A minibinder series against a DUF4149 domain-containing protein

The starting design was a helical minibinder of 90 residues, set against a largely helical site on a DUF4149 domain-containing protein from Actinomycetota. The target sequence may be one domain of that protein. All structures and binding effects described here were computed, and none was measured.

Target: MSPWLQAGLAGAVAATAWGLAEPLDQRLFRFPYSDIAILGMFVTRGPHWRAYGWAMHIANGAVAGVVFWALFEWVGTNAFWFAIGFAMVEHLVTYPLTLLTDRLHPARGAPELPPMSRSGRAFAQATFRHLLFGIVLGLLVSI

Starting design: SLPPPEEFVDYLFDMLDQSDPKSAIRGIFKAYADTLAYILGADAAGDFEIDDRFFEILVERYERLKEEDPDSALYKNFRGFLFVYFFFGN

Predicted structure:
């Protein structure tokens, strides 16, 4: 199996772990925000939004895994810590974009999409999810 | 040094107003990158009036476009911009 395919599969698995952790972290942080809902409810408000959200979230994880591998090959450092750093940098760079989610998402204000910009709970929750993604990605590409 | 929000929204819509698929894809990714830079620049300057005004104008223009011209290339490309935004910002 090529390293690129392996990195993509690792990203898909890491995204699966992220999605499975959402109900847990929603209880832990007492905040109902769902990344699966961001993606799925952009496509449809109908009964299948969870299926669309899961599919797109896993696809996004696979893409992130491939992007990670391209950067890892360029930099040439410890894969485990680089995966964690990759996930954290992506989180910090893109988190201000929650302003667009709060203002333009077609399902904004739904129970799964409370206002997230400038929210400390939302930031902590997103930090947890990105850390989980980076750890799972890093473990899988280090085997 | 940041452009006024009204000018940036006009620029953004010009980038997205493309009928050619290759130009539309290029415009969508450029719109994503330039919007991220604009928001980060405003935040770094501490100018939250720019952020609020930008989003106010953008929401108004998007909702009007959605109601008045939902089959236009511009509307479809704006949806593509939002998809890229939500996909990679997630």
């Amino acid at each position: 199996m090529s390293p690129w395919l392996q990195a993509g599969l690792a990203g898909a698995v890491a995204a699966t772990a992220w999605g499975l952790a959402e109900p847990l972290d929603q209880r832990l942080f007492r905040f109902p925000y769902s990344d699966i809902a961001i993606l799925g409810m952009f496509v449809t408000r109908g009964p299948h939004w969870r299926a669309y959200g899961w599919a797109m979230h896993i696809a996004n994880g696979a893409v992130a895994g491939v992007v990670f591998w391209a950067l890892f090959e360029w930099v040439g450092t410890n894969a485990f810590w680089f995966a964690i750093g990759f996930a954290m940098v992506e989180h910090l760079v893109t988190y201000p974009l929650t302003l667009l989610t709060d203002r333009l998402h077609p399902a904004r204000g739904a129970p799964e999409l409370p206002p997230m910009s400038r929210s400390g709970r939302a930031f902590a929750q997103a930090t947890f999810r990105h850390l989980l993604f980076g750890i799972v990605l890093g473990l899988l590409v280090s085997i | 040094s940041l452009p006024p929000p009204e000018e940036f929204v006009d620029y953004l819509f010009d980038m997205l107003d493309q009928s050619d698929p290759k130009s539309a894809i290029r415009g969508i990714f450029k719109a994503y990158a330039d919007t991220l830079a604009y928001i980060l620049g405003a935040d770094a300057a501490g100018d939250f009036e720019i952020d609020d005004r930008f989003f106010e104008i953008l929401v108004e223009r998007y909702e009007r476009l959605k109601e008045e011209d939902p089959d236009s290339a511009l509307y479809k490309n704006f949806r593509g911009f939002l998809f890229v935004y939500f996909f990679f910002g997630n």

The binder's third helix laid Phe55, Leu58, Val59 and Tyr62 along target Leu99, Leu100, Arg103 and Leu104, while its Asp51, Asp52 and Glu63 formed salt bridges with nearby target arginines. The fourth helix set Leu82, Phe83, Tyr85, Phe86 and Phe87 against a surface that included target Ile38, Phe42, Met56, Asn60 and Leu97. Leu36 in the second helix also met target Leu97, and the binder's terminal Asn90 hydrogen-bonded to target Asp35 and His57. Below, residues are the binder's unless marked as the target's, and each trial was built on and compared with the incumbent, the best design up to that point.

1. Isoleucine in place of Leu40, with tryptophan in place of Val59, was predicted to weaken binding. Val59 had rested against target Arg103 and Leu104, and Leu40 had only grazed target Val93 and Pro96. The variant could not be placed reliably on the target, so its contacts were unknown. Crowding by the bulky indole was one possible cause, but the two changes were not separated. The starting design remained the incumbent.

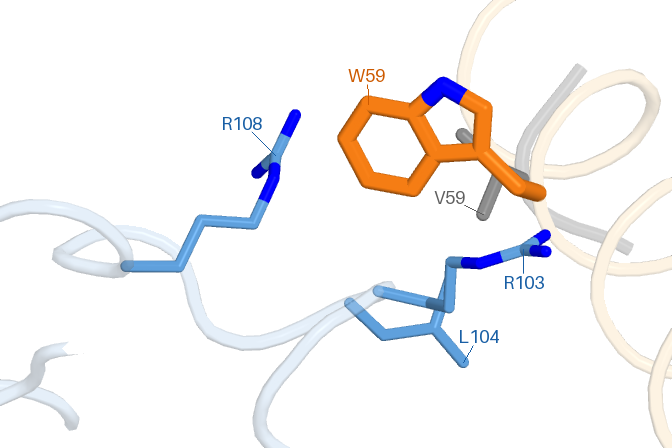
Tryptophan (orange) in place of binder Val59 (gray), with target Arg103, Leu104 and Arg108 in blue. Throughout, dashed lines are the polar contacts of just the one model drawn; only those that persist from model to model count as bonds in the text.

2. With isoleucine in place of Phe78 and asparagine in place of Phe86, the design was predicted to bind more weakly. Phe78 had made no lasting contact with the target, whereas Phe86 had lain among target Ile38, Phe42, Thr101 and His105. The modelled complex was again too uncertain to show what the new side chains did, and neither change was kept.

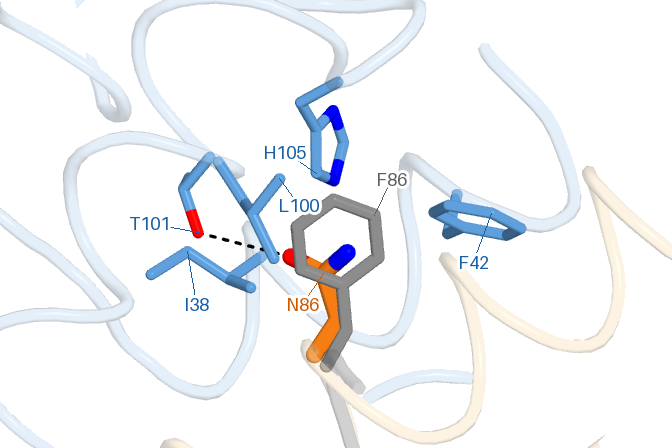
Asparagine in place of binder Phe86, with target Ile38, Phe42, Thr101 and His105.

3. Alanine in place of Gly41 and valine in place of Asn90 were predicted to leave binding about the same. Position 41 stayed clear of the target. Valine lost the hydrogen bonds to target Asp35 and His57, but it nestled against target Asp35, Ile38 and Leu39, and its backbone bonded to target Asn60. The new contacts may have offset the lost ones, and the incumbent stood.

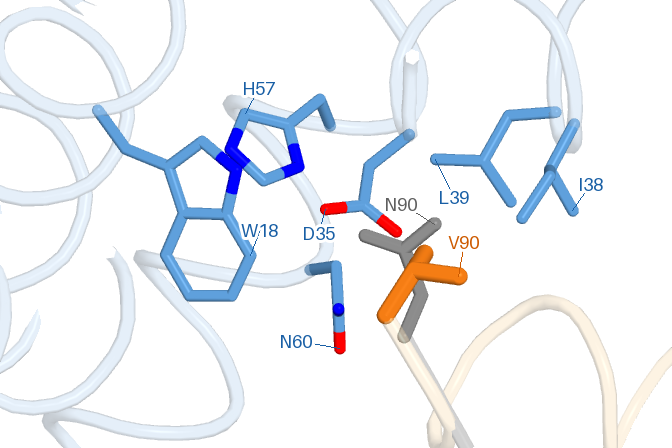
Valine in place of binder Asn90, with target Asp35, Ile38, Leu39, His57 and Asn60.

4. Phenylalanine in place of Tyr85 made little difference to predicted binding. Removing the hydroxyl removed a hydrogen bond to the backbone of target Leu97, while the ring still lay against target Leu97 and Leu100. This suggested that the bond was worth little overall, as can happen when a polar group must shed water to form one. Tyrosine was retained.

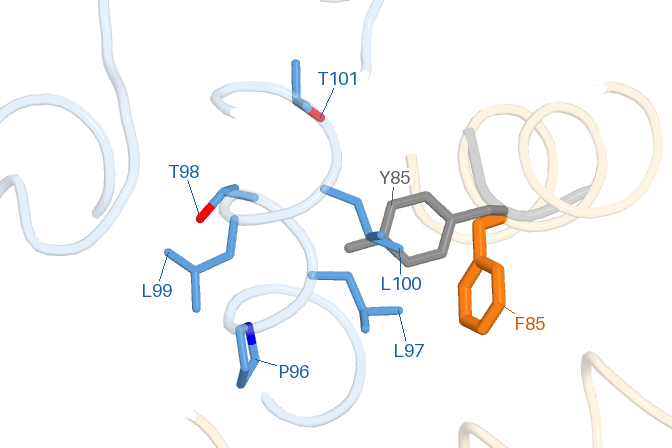
Phenylalanine in place of binder Tyr85, with target Pro96 through Thr101.

5. Leucine in place of both Phe83 and Phe87 was predicted to bind about as tightly as the incumbent. Leu83 kept contact with target Phe42 but lost target Met56. Leu87 exchanged target Ala59 for target Leu39 and preserved the backbone hydrogen bond to target Asn60. Smaller hydrophobic side chains appeared adequate at these fourth-helix positions, but they were not adopted.

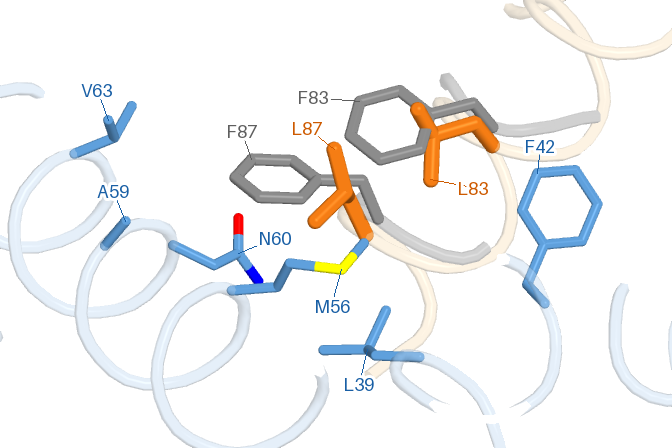
Leucines in place of binder Phe83 and Phe87, with target Leu39, Phe42, Met56, Ala59 and Asn60.

6. Leucine in place of Phe48 and valine in place of Phe88 left predicted binding essentially unchanged. Both rings had been peripheral: Phe48 brushed target Arg118, and Phe88 skimmed target Val63, Glu90 and Thr94. Leu48 made no consistent contact and Val88 stayed marginal, which probably explained the tolerance. Elsewhere, Asp52 lost its salt bridge to target Arg118 and the contacts of Asn90 shifted. The incumbent stayed.

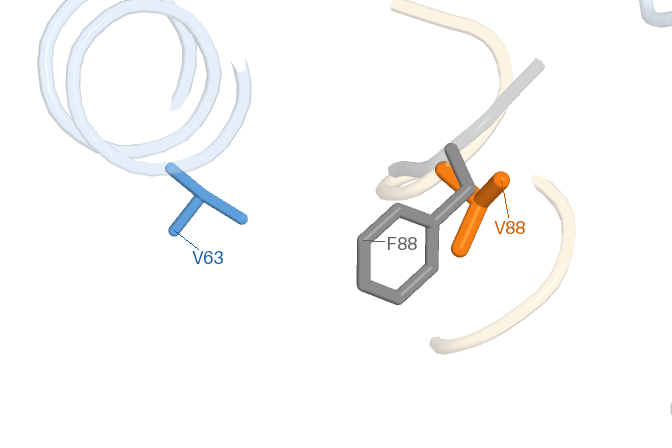
Valine in place of binder Phe88, with target Val63.

7. Tyrosine in place of Asp52, together with glutamine in place of Val59, was predicted neither to strengthen nor to weaken binding. Tyr52 gave up the salt bridges to target Arg103 and Arg118 and hardly reached either residue. Gln59 maintained valine's contacts and added hydrogen bonds to the side chain and backbone of target Arg103. The effects may have cancelled, or both may have been small. Neither change was carried forward.

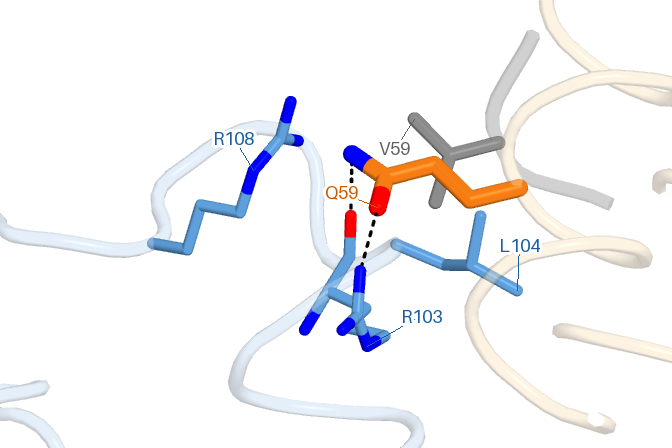
Glutamine in place of binder Val59, with target Arg103, Leu104 and Arg108.

8. Leucine in place of Phe55 and aspartate in place of Phe86 were predicted to boost binding greatly. Leu55 stayed against target Leu99 and Leu100 but no longer reached target Arg103. Asp86 retained contact with target Ile38, lost target Phe42 and His105, and formed a hydrogen bond to target Thr101. Thr35 and Phe81 now met target Leu100, and Phe87 met target Leu39. Removing two large rings may have let the helices settle closer, with the threonine hydroxyl offering the carboxylate a partner, though neither change could be credited alone. This variant became the incumbent.

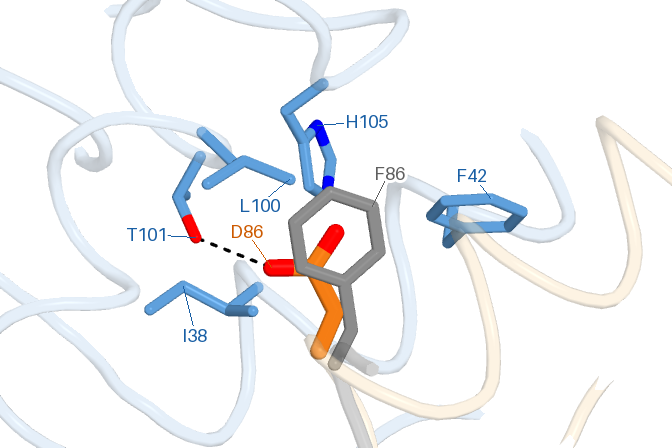
Aspartate in place of binder Phe86, with target Ile38, Phe42, Thr101 and His105.

9. Phenylalanine in place of Leu36 and tyrosine in place of Ile39 were predicted to diminish binding sharply. Phe36 touched target Val93 and Leu97, as leucine had. Tyr39 leaned on target Leu99, where isoleucine had lightly skirted target Pro96, Leu97, Leu99 and Leu100. Meanwhile Thr35 lost target Leu100, Asp51 lost target Leu99, and Asp52 lost its salt bridge to target Arg118. The added bulk on the second helix plausibly held neighbouring residues away from the target, and both changes were dropped.

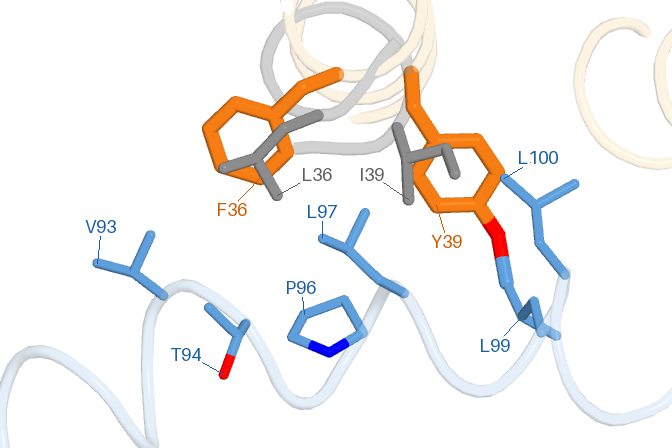
Phenylalanine in place of binder Leu36 and tyrosine in place of binder Ile39, with target Val93, Pro96, Leu97, Leu99 and Leu100.

10. With isoleucine in place of Tyr85, the design was predicted to bind far more tightly. In the incumbent, the tyrosine had contacted target Leu100 and hydrogen-bonded to its backbone. Isoleucine gave up that bond but engaged both target Leu97 and Leu100, and Leu58 gained contact with target Leu100. Because phenylalanine had earlier made little difference, the likely advantage was the fit of a compact, branched side chain against the leucines, beyond mere loss of the hydroxyl. Ile85 joined Leu55 and Asp86 in the incumbent.

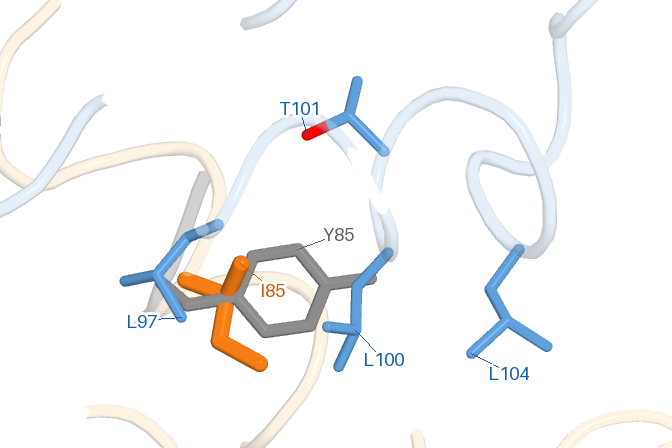
Isoleucine in place of binder Tyr85, with target Leu97, Leu100, Thr101 and Leu104.

11. Arginine in place of Tyr32 and tyrosine in place of Ile85 were predicted to weaken binding severely. Tyr32 had rested on target Leu97, whereas arginine made only glancing contact there and at target Thr94. Tyr85 reached target Leu97 but not Leu100, and Asp86 no longer sat snugly against target Thr101. Reversing the previous change could have explained much of the loss, although a charge beside a hydrophobic patch may have added to it. The incumbent was kept.

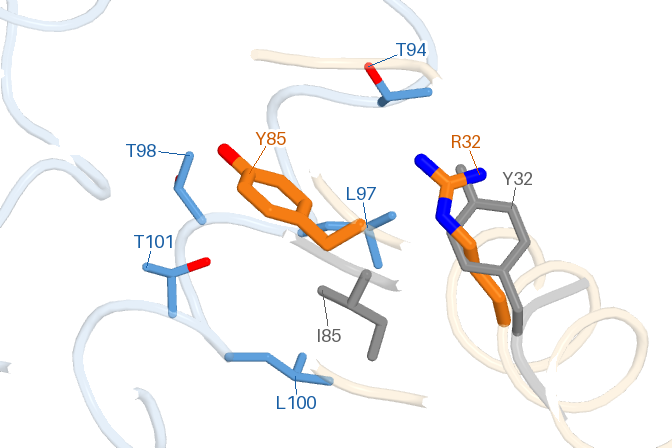
Tyrosine in place of binder Ile85 and arginine in place of binder Tyr32, with target Thr94, Leu97, Leu100 and Thr101.

12. Glutamate in place of both Lys22 and Val59 had no clear effect on predicted binding. Position 22 lay outside the interface with either residue. Glu59 formed a salt bridge with target Arg103 and still touched target Leu104, while the backbone of Gly89 lost hydrogen bonds to target Glu90 and His130. Salt bridges compete with water and often yield little net gain, which may have applied here. The changes were set aside.

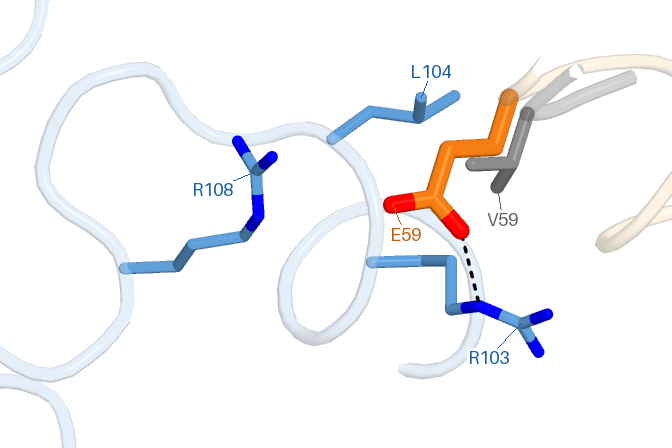
Glutamate in place of binder Val59, with target Arg103, Leu104 and Arg108.

13. Leucine in place of Asp51 and serine in place of Asn90 were predicted to strengthen binding. Ser90 kept the contacts with target Asp35 and Leu39 and the backbone bond to target His57, and it added a hydrogen bond to target Asp35. A short hydroxyl donor suits a carboxylate, so this may have helped. However, Leu51 touched target Leu99 less than aspartate had, Thr35 lost target Leu100, and Gly89 lost its bonds to target Glu90 and His130. The contacts thus explained the gain only partly, and neither change was isolated. Both entered the incumbent.

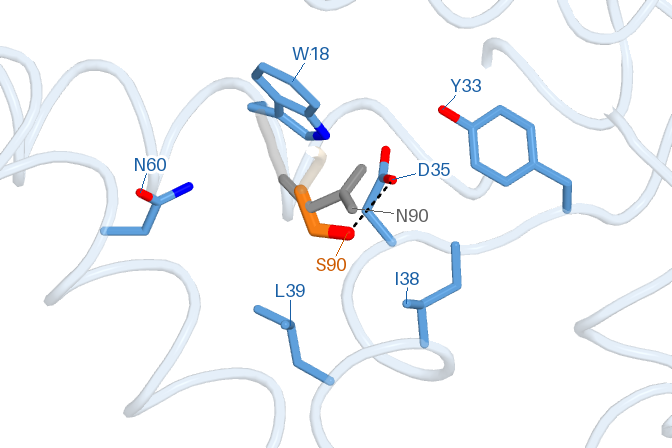
Serine in place of binder Asn90, with target Asp35, Ile38, Leu39 and Asn60.

14. Methionine in place of Leu55 and alanine in place of Val59 were predicted to leave binding much as it was. Met55 held target Leu99 and Leu100 and extended to target Arg103, and Thr35 regained target Leu100. Ala59 largely withdrew from target Arg103 and Leu104. Either valine's contacts mattered little or the gains made up for them. The incumbent stood.

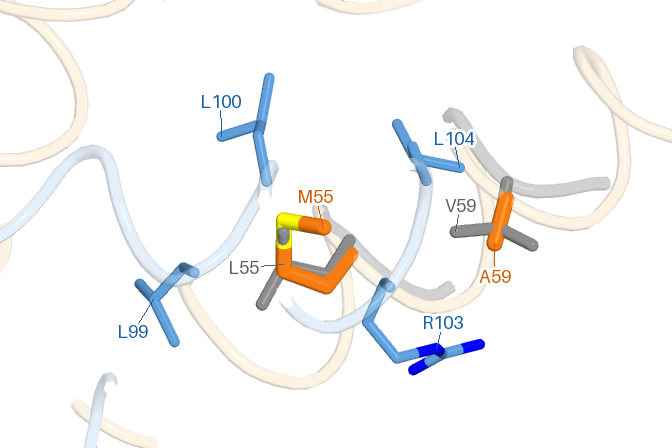
Methionine in place of binder Leu55 and alanine in place of binder Val59, with target Leu99, Leu100, Arg103 and Leu104.

15. Leucine in place of Phe83, this time alone, gave about the same predicted binding. As in trial 5, leucine kept target Phe42 and lost target Met56. Arg79 also gained a hydrogen bond to the backbone of target Phe42. The ring's longer reach seemed dispensable, but with no advantage to leucine, Phe83 stayed.

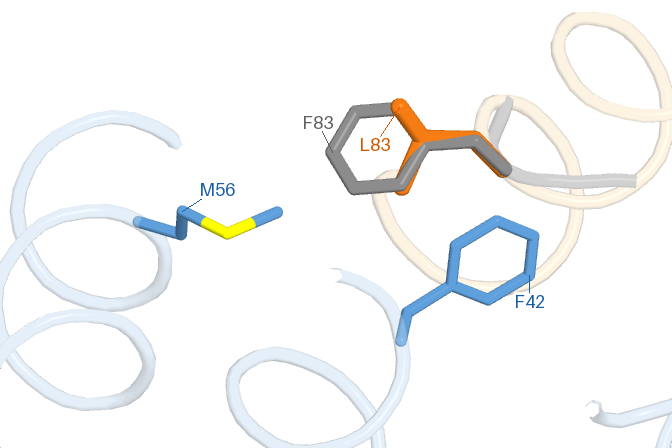
Leucine in place of binder Phe83, with target Phe42 and Met56.

16. With isoleucine in place of Leu40 and methionine in place of Leu55, predicted binding was comparable to the incumbent's. Ile40, like leucine, only brushed target Val93 and Pro96. Met55 again added target Arg103 and Thr35 regained target Leu100, while Asp52 lost its salt bridge to target Arg118. The tolerance of Ile40 pointed to tryptophan as the likelier problem in trial 1, although the background differed. Neither change was kept.

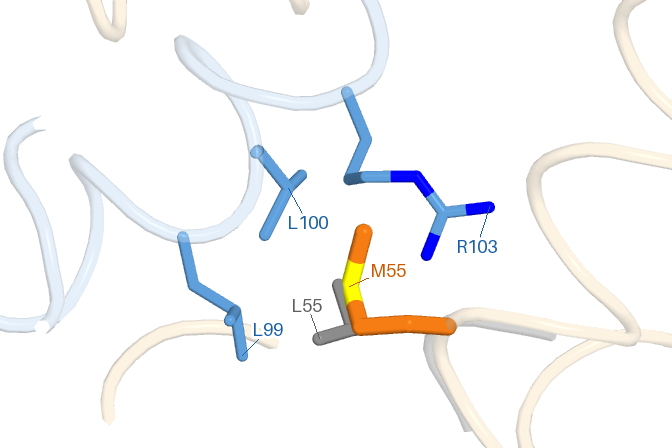
Methionine in place of binder Leu55, with target Leu99, Leu100 and Arg103.

17. Glutamine in place of Asp52 and tryptophan in place of Leu58 were predicted to diminish binding greatly. Gln52 lost the salt bridge to target Arg118 and only grazed target Arg103. Leu58 had spanned target Leu100 and Leu104, but tryptophan met only the latter, and Phe81 also lost target Leu100. Since that salt bridge had disappeared in neutral trials too, disturbed packing around target Leu100 seemed the more probable cause. The incumbent was retained.

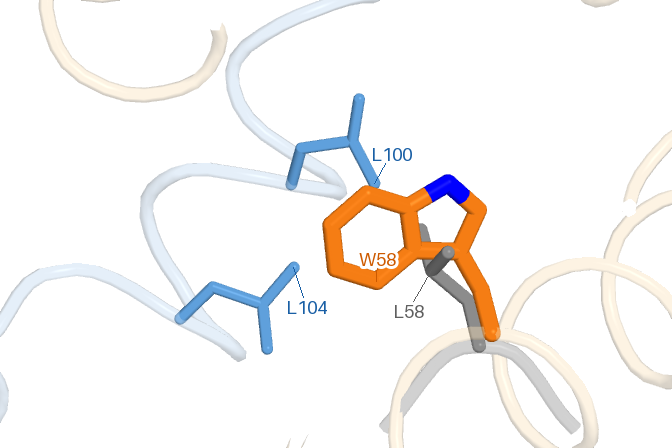
Tryptophan in place of binder Leu58, with target Leu100 and Leu104.

The best design overall came from trial 13 and differed from the start by Leu51, Leu55, Ile85, Asp86 and Ser90. It was predicted to bind far more tightly than the starting design, and its interface was modelled with confidence.

Final design: SLPPPEEFVDYLFDMLDQSDPKSAIRGIFKAYADTLAYILGADAAGDFEILDRFLEILVERYERLKEEDPDSALYKNFRGFLFVIDFFGS

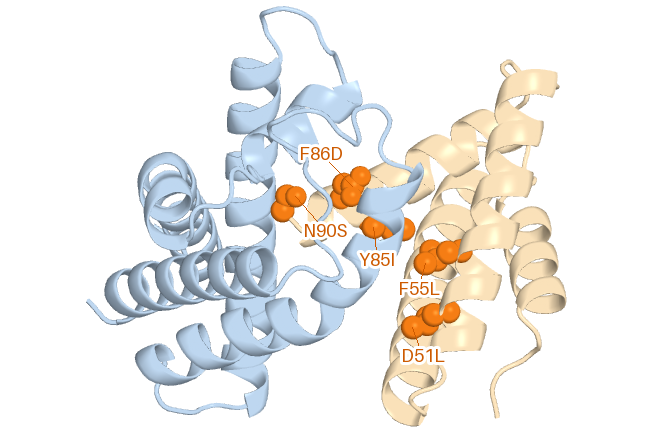
The final complex, with the target in pale blue, the binder in pale orange and the side chains that differ from the start as orange spheres.

For this target, the predictions favored moderately sized aliphatic side chains on the patch formed by target Leu97, Leu99, Leu100 and Leu104. Isoleucine at binder position 85 had the clearest support, alongside leucines at 36 and 58 and leucine or methionine at 55. Around target Leu39 and Phe42, positions 83 and 87 accepted either phenylalanine or leucine. Short polar residues were favored where they found partners, with Asp86 at target Thr101 and Ser90 at target Asp35, though each arrived with a second change. Extra polar contacts from position 59 to target Arg103 brought no evident gain. The predictions disfavored variants with new aromatic bulk at 36 and 39, 58 or 59, arginine at 32, or asparagine at 86 with isoleucine at 78, all judged only in pairs. The firmest thing to avoid was an aromatic ring at 85, where a close hydrophobic fit appeared to count for more than a hydrogen bond.